Side-chain replacements in a minibinder against Clostridium PqqD

The target is coenzyme PQQ synthesis protein D (PqqD) from Clostridium, possibly a single domain of it.

Target sequence: MVKIVSTDFPIRVVEKTDFFYLFNTKTFETISLDKISIRIFEKIKYKGVCTNDELNQYAKINNVSEKDVWALIDFLQINQFLSVSKGLNYD

Starting binder sequence: EEEEEEAEDTPATRELRRIARAALAETEELRRRGDEDGALAVADRLFRAILRYPSLFRARRYGGRTYYALNLPELLAQ

Here is the predicted structure of the unmutated complex.
């Protein structure tokens, strides 16, 4: 079981024509996301902690396959915009 | 077709590398002093500089989608 844990770092966002730049003010990592992907990211960030079921629901609502939403999560994690915990159990 | 990132020494990469290196050092010092507002201001300045060089972003394919990222550690390593 995997829990997605949103990072607490300030993230800057600049909108361009058809995509958004995101900047992590702690790590200086910068990425570009399309409109759907940033909507999903923002929902995770607002929630703070997002379970697998919740993430799959966000994908469904936005007409994104589960494979693609988890690929987005991998991209965000590698670039330090969120963390994924391998939550067996906390305590 | 693969484009090798041999543009390791272009004017754009040299300028952004210098700006990023300075920002990294300044934010580390400000963070050491507990000046988070100052560090954020430096970070914001760096972000504006990064946005001037969209050609330095690399495409990354994840699933059926393409995303773009600037590999800052790689830029700073050279």
């Amino acid at each position: 079981m995997v829990k997605i844990v949103s990072t607490d770092f300030p993230i800057r966002v600049v909108e361009k024509t058809d995509f958004f730049y995101l900047f992590n003010t702690k790590t200086f990592e910068t990425i570009s996301l399309d409109k759907i992907s940033i909507r999903i990211f923002e929902k995770i960030k607002y929630k703070g902690v997002c379970t697998n079921d919740e993430l799959n629901q966000y994908a469904k609502i936005n007409n994104v396959s589960e494979k693609d939403v988890w690929a987005l999560i991998d991209f965000l994690q590698i670039n330090q915009f969120l963390s994924v915990s391998k939550g067996l159990n906390y305590d | 077709e693969e484009e090798e990132e041999e543009a390791e020494d272009t004017p754009a990469t040299r300028e952004l590398r210098r700006i990023a290196r300075a920002a990294l050092a300044e934010t580390e010092e400000l963070r050491r002093r507990g000046d988070e507002d100052g560090a954020l201001a430096v970070a914001d300045r760096l972000f504006r500089a990064i946005l001037r060089y969209p050609s330095l972003f690399r495409a990354r394919r994840y699933g059926g989608r393409t995303y773009y990222a600037l590999n800052l550690p790689e830029l700073l390593a050279q």

All structures and binding outcomes here are computed predictions, with no measured affinities behind them.

Trial 1 applies P54A+L70S+L72M to the binder, and the modelled interface is about as good as before. A54, like the proline, only grazes target Y21. On strand 2, S70 keeps the backbone pairing with target T30 and adds hydrogen bonds to E29 and T30, while M72 still rests on target F28. Losses elsewhere, including binder L51 against target V14, may offset the additions. The starting design remains the incumbent.

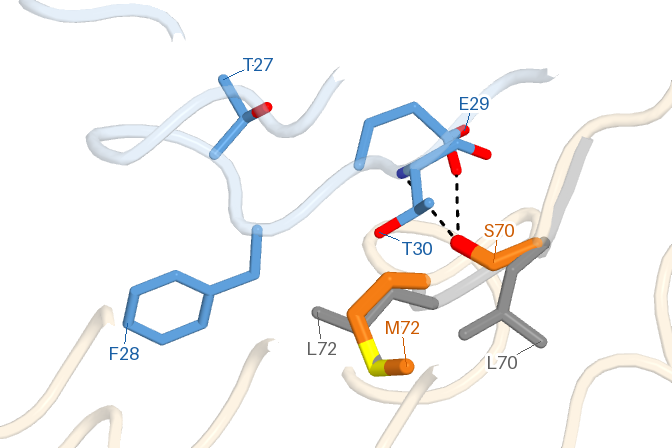
L70S and L72M near target F28, E29 and T30, with old side chains gray, new ones orange and target residues blue. In every panel, a dashed line is a polar contact in that particular model; some don't hold up in repeat predictions, and the text doesn't count them.

In trial 2, L46I+F57I is predicted to bind more weakly. I46, in helix 2, still meets target F23 and F28. The loop residue F57 spans target Y21, T30 and I31, whereas I57 reaches only Y21. Binder F47 and I50 also lose some packing, so the β-branched replacements may fit this surface less well, though neither is tested alone.

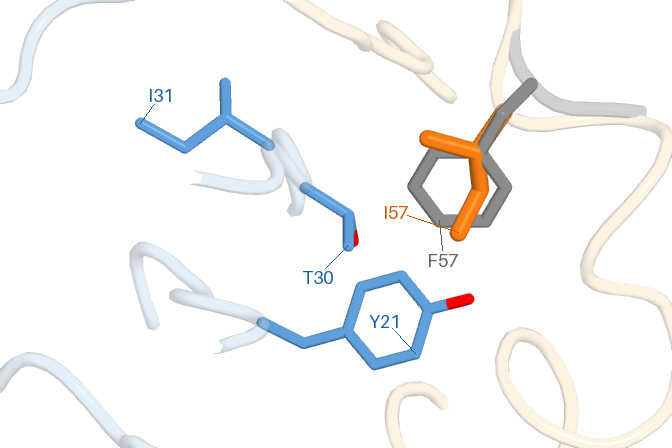
F57I with target Y21, T30 and I31.

Trial 3, I50L+F57N, scores far below the incumbent. In helix 2, I50 packs against target F23 and T30, but its isomer leucine scarcely reaches them, and the small, polar N57 has no lasting contact. Thinning the nonpolar cover on both sides of target T30 is a plausible cause.

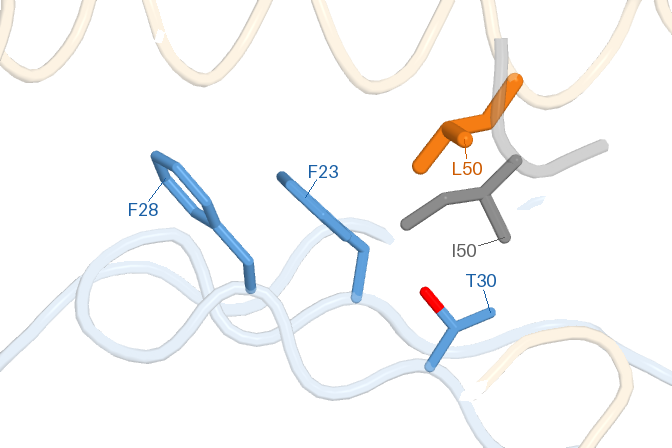
I50L with target F23, F28 and T30.

With F57R+A69H in trial 4, the modelled interface deteriorates. R57 stays on target Y21 but exchanges packing on T30 and I31 for a hydrogen bond to S32. H69, on strand 2, adds target I31 to the alanine's contact with F75. These polar groups may compensate poorly for the lost phenyl ring.

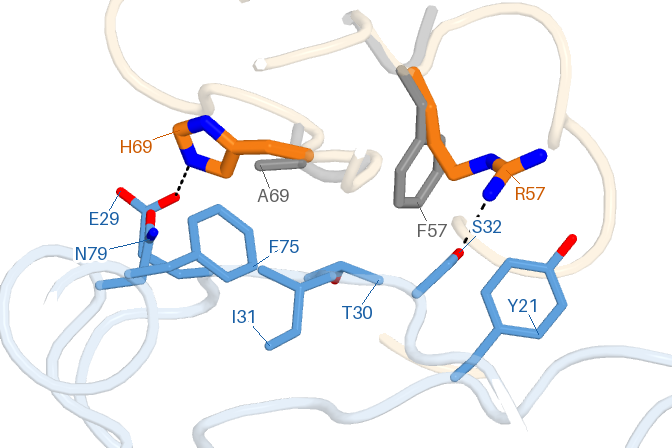
F57R and A69H with target Y21, T30, I31, S32 and F75.

Trial 5 introduces A43R+F47R, and the design is much less likely to bind, by the model. In the incumbent's helix 2, A43 fits against target F23, T25 and F28, and F47 covers R12, V14, Y21, F23 and T30. The variant cannot be placed reliably, so its contacts are unknown. Long, charged side chains probably crowd this largely nonpolar patch and may be repelled by target R12.

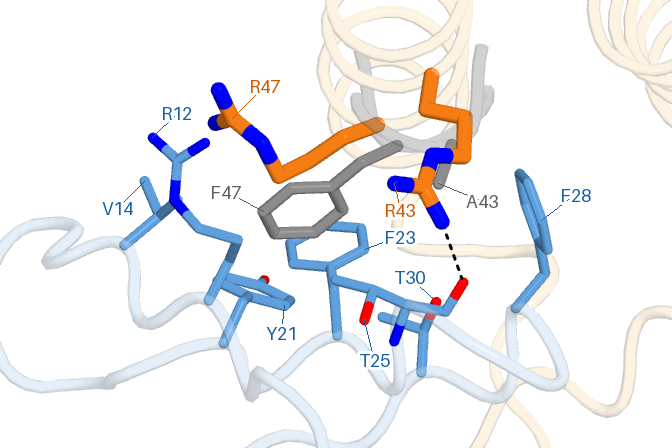
A43R and F47R with target R12, V14, Y21, F23 and F28.

The pair I50Y+L51Y, in trial 6, is expected to hurt. These helix 2 positions keep their target partners, F23 and T30 for Y50 and V14 and Y21 for Y51, and Y50 adds a hydrogen bond to the target F28 backbone. Binder G64 loses its bond to target D68, but the contacts offer no clear explanation.

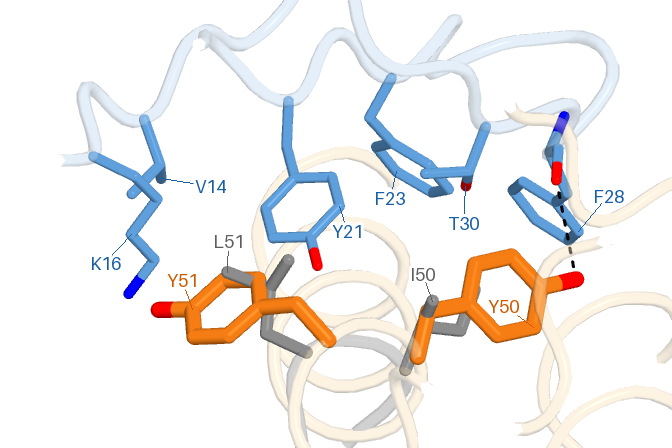
I50Y and L51Y with target V14, Y21, F23, F28 and T30.

For trial 7, D44E+F57I+Y62H, the prediction is weaker binding. E44 preserves the salt bridge from helix 2 to target R12, and I57 again reaches only Y21. On strand 1, H62 keeps the tyrosine's contacts with target A71, D74 and F75, loses I78 and hydrogen bonds to the F75 backbone. F57I has now accompanied two declines, which suggests a cost without proving one.

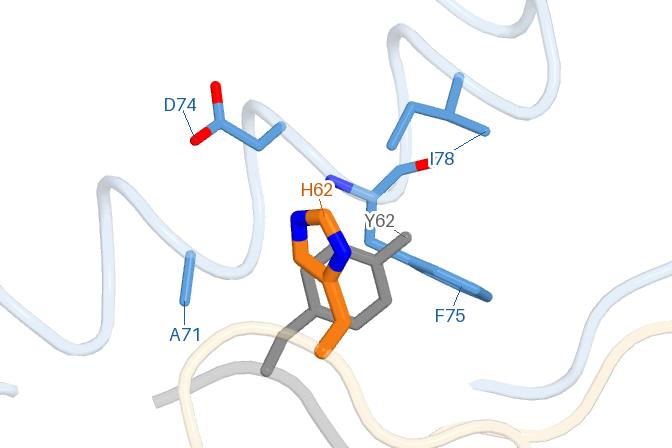
Y62H with target A71, D74, F75 and I78.

Trial 8, L51W+L70F, scores roughly level with the incumbent. W51 extends beyond target V14 and Y21 to K16, and F70 adds packing on target T30 while keeping the backbone pairing. Binder I50, however, slips off target F23. Both sites seem to have room for a ring without any net benefit, and the incumbent is retained.

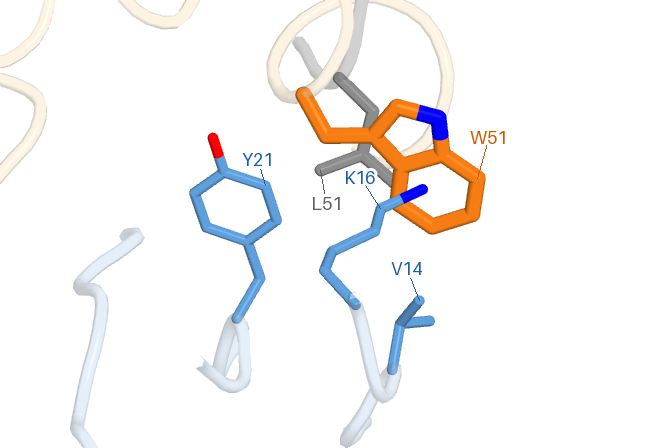
L51W with target V14, K16 and Y21.

In trial 9, T27I+Y62M is predicted to bind more tightly. I27, in helix 1, meets target F28 as the threonine does, but offers a wholly nonpolar side chain that plausibly suits the ring better. M62 touches only target F75 here, a smaller footprint than the tyrosine's, and binder N71 gains a hydrogen bond to target E29. The benefit cannot be assigned to either replacement alone. This design becomes the incumbent.

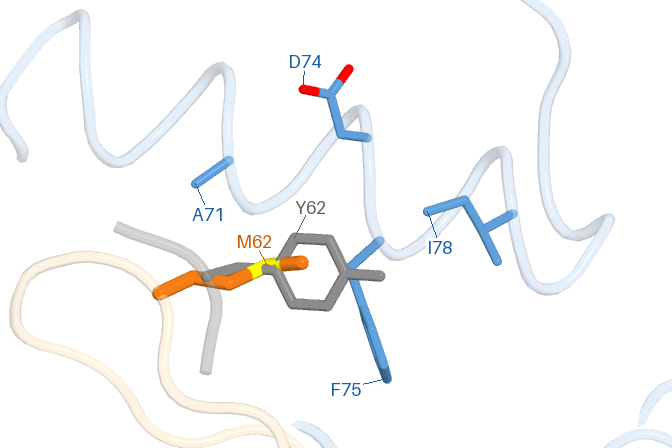
Y62M with target A71, D74, F75 and I78.

The modelled interface deteriorates sharply in trial 10, with L46F+L51F. F46 adds target F28 to the leucine's contact with F23, F51 trades target V14 for K16 while staying on Y21, and binder I50 loses F23. Since tryptophan at 51 is tolerated in trial 8, crowding at 46 is the more plausible cause, although it is not isolated.

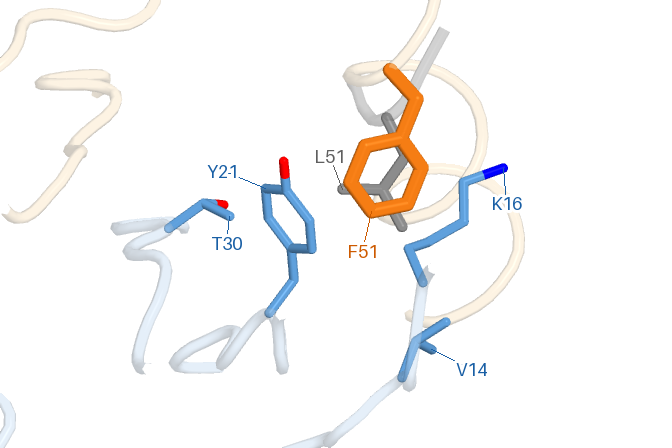
L51F with target V14, K16 and Y21.

Trial 11 combines F47N+Y67F and leaves predicted binding essentially unchanged. N47 retains only target F23 from the phenylalanine's broad footprint. On strand 2, F67 exchanges target L33 for A71 and keeps L72 and F75, while binder R65 gains hydrogen bonds to target S37 and the D68 backbone. A gain here may be masking a loss at 47. Neither replacement is carried forward.

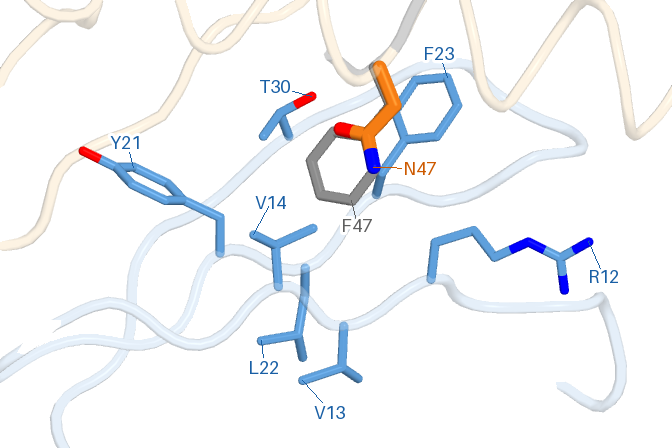
F47N with target R12, V14, Y21, F23 and T30.

F47L+L72D, in trial 12, is expected to hurt greatly. L47 holds only target V14 and F23. In helix 3, D72 gives up the leucine's packing on target F28, and binder N71 loses its bond to target E29. Because the previous trial tolerates a smaller footprint at 47, suspicion falls on the carboxylate, a poor neighbour for both an aromatic ring and the acidic E29.

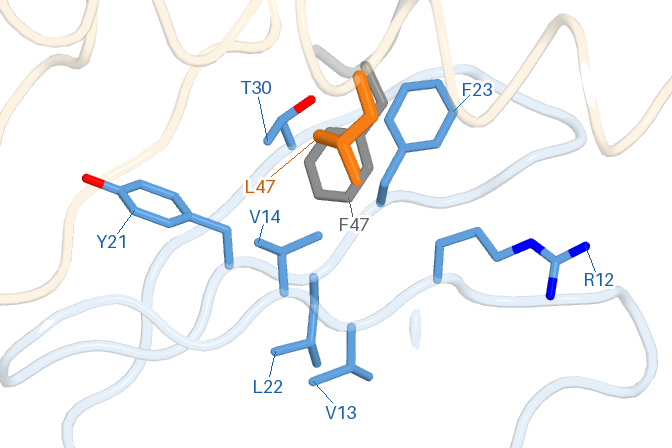
F47L with target V14, Y21, F23 and T30.

With F57L+Y67F+N71S in trial 13, the modelled interface improves. L57 keeps target Y21 but not T30, and S71, on strand 2, preserves the hydrogen bond to target E29. F67 lies on target A71, L72 and F75, and binder R65 again bonds to target S37 and the D68 backbone. This recurrence suggests that removing the tyrosine hydroxyl makes room for the arginine, though the credit remains shared. L57 has the same sole partner as I57, so reduced reach alone cannot explain the earlier declines. All three replacements enter the incumbent.

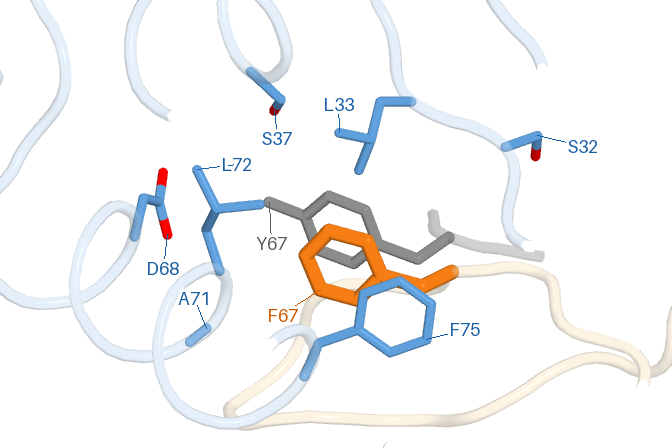
Y67F with target L33, S37, A71, L72 and F75.

After L46S+R65H+L70D in trial 14, binding is far less likely, by the model, and no dependable pose emerges. The replacements remove the leucine that meets target F23, shorten the strand 2 arginine that reaches target D34, S37 and D68, and put an acid where the binder pairs with target T30, next to E29. Any of these could contribute.

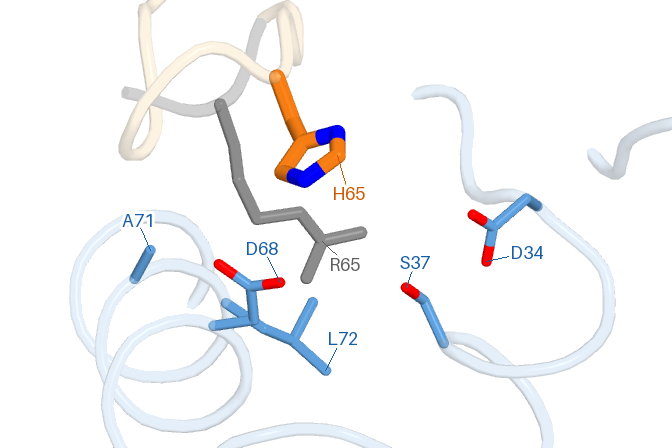
R65H, laid onto the incumbent's pose, with target D34, S37 and D68.

Trial 15, M62L+F67Y+P73R, scores below the incumbent. There M62 reaches target A71, D74 and F75, whereas L62 meets only F75. R73, in helix 3, abandons the proline's contact with target F28. Restoring Y67 exchanges target A71 for L33, and binder R65 loses its bond to the target D68 backbone, consistent with the hydroxyl getting in its way.

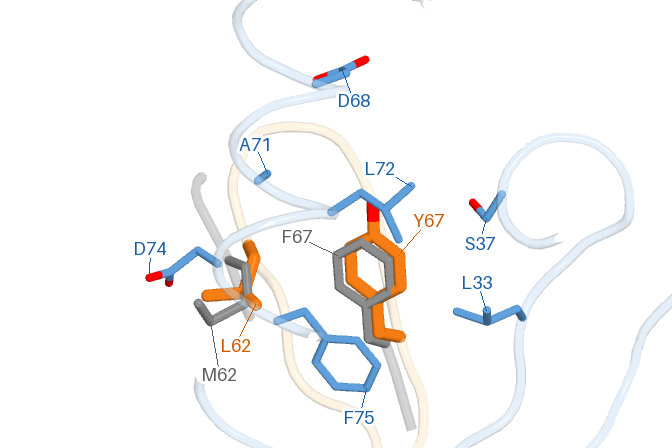
M62L and F67Y with target L33, D68, A71, D74 and F75.

In trial 16, L40M+F47A+R60L is predicted to bind more weakly. M40, in helix 2, keeps target P10 and T25, and L60, on strand 1, keeps target F75. A47 retains only target F23, leaving R12, V13, V14, Y21 and L22 without the ring. This is the most visible loss, but N47 fares better with the same lone contact, so the accompanying replacements may matter too.

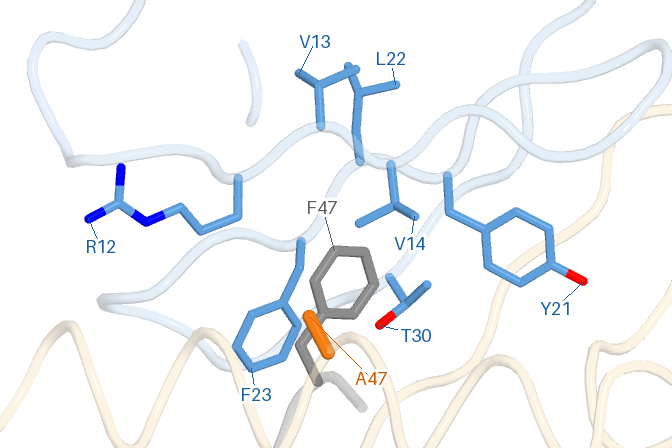
F47A with target R12, V14, Y21, L22 and F23.

The best design overall is that of trial 13, which carries T27I+F57L+Y62M+Y67F+N71S. It scores above the starting design, and its interface is predicted with confidence.

Final binder sequence: EEEEEEAEDTPATRELRRIARAALAEIEELRRRGDEDGALAVADRLFRAILRYPSLLRARRMGGRTFYALSLPELLAQ

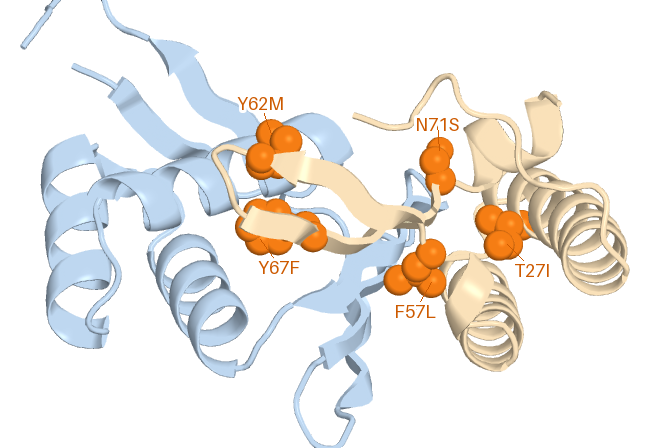
The final complex, with the target pale blue, the binder pale orange and side chains that differ from the start as orange spheres.

The predictions favor a binder that pairs its backbone with the target's edge strand, through binder 68, 70 and 72 against target S32, T30 and F28, and covers the nonpolar surfaces on either side. Over target V14, Y21, F23 and T25, they favor a small A43, aliphatic L46, I50 and L51, the broad ring of F47, and leucine or phenylalanine at 57. Target F28 is best served by nonpolar neighbours, namely binder L24, I27, L72 and P73. The target helix bearing A71 and F75 suits binder M62 and a hydroxyl-free F67. The favored polar contacts are binder D44 to target R12, S71 to E29, and R65 to D34, S37 and D68.

Since every replacement is tested in combination, the cautions are also inferences. The predictions disfavor new charges at binder 43, 47, 70, 72 and 73, polar side chains or isoleucine at 57, and reshaping the packing at 46 and 50. Larger rings and extra hydrogen bonds do not by themselves bring tighter predicted binding.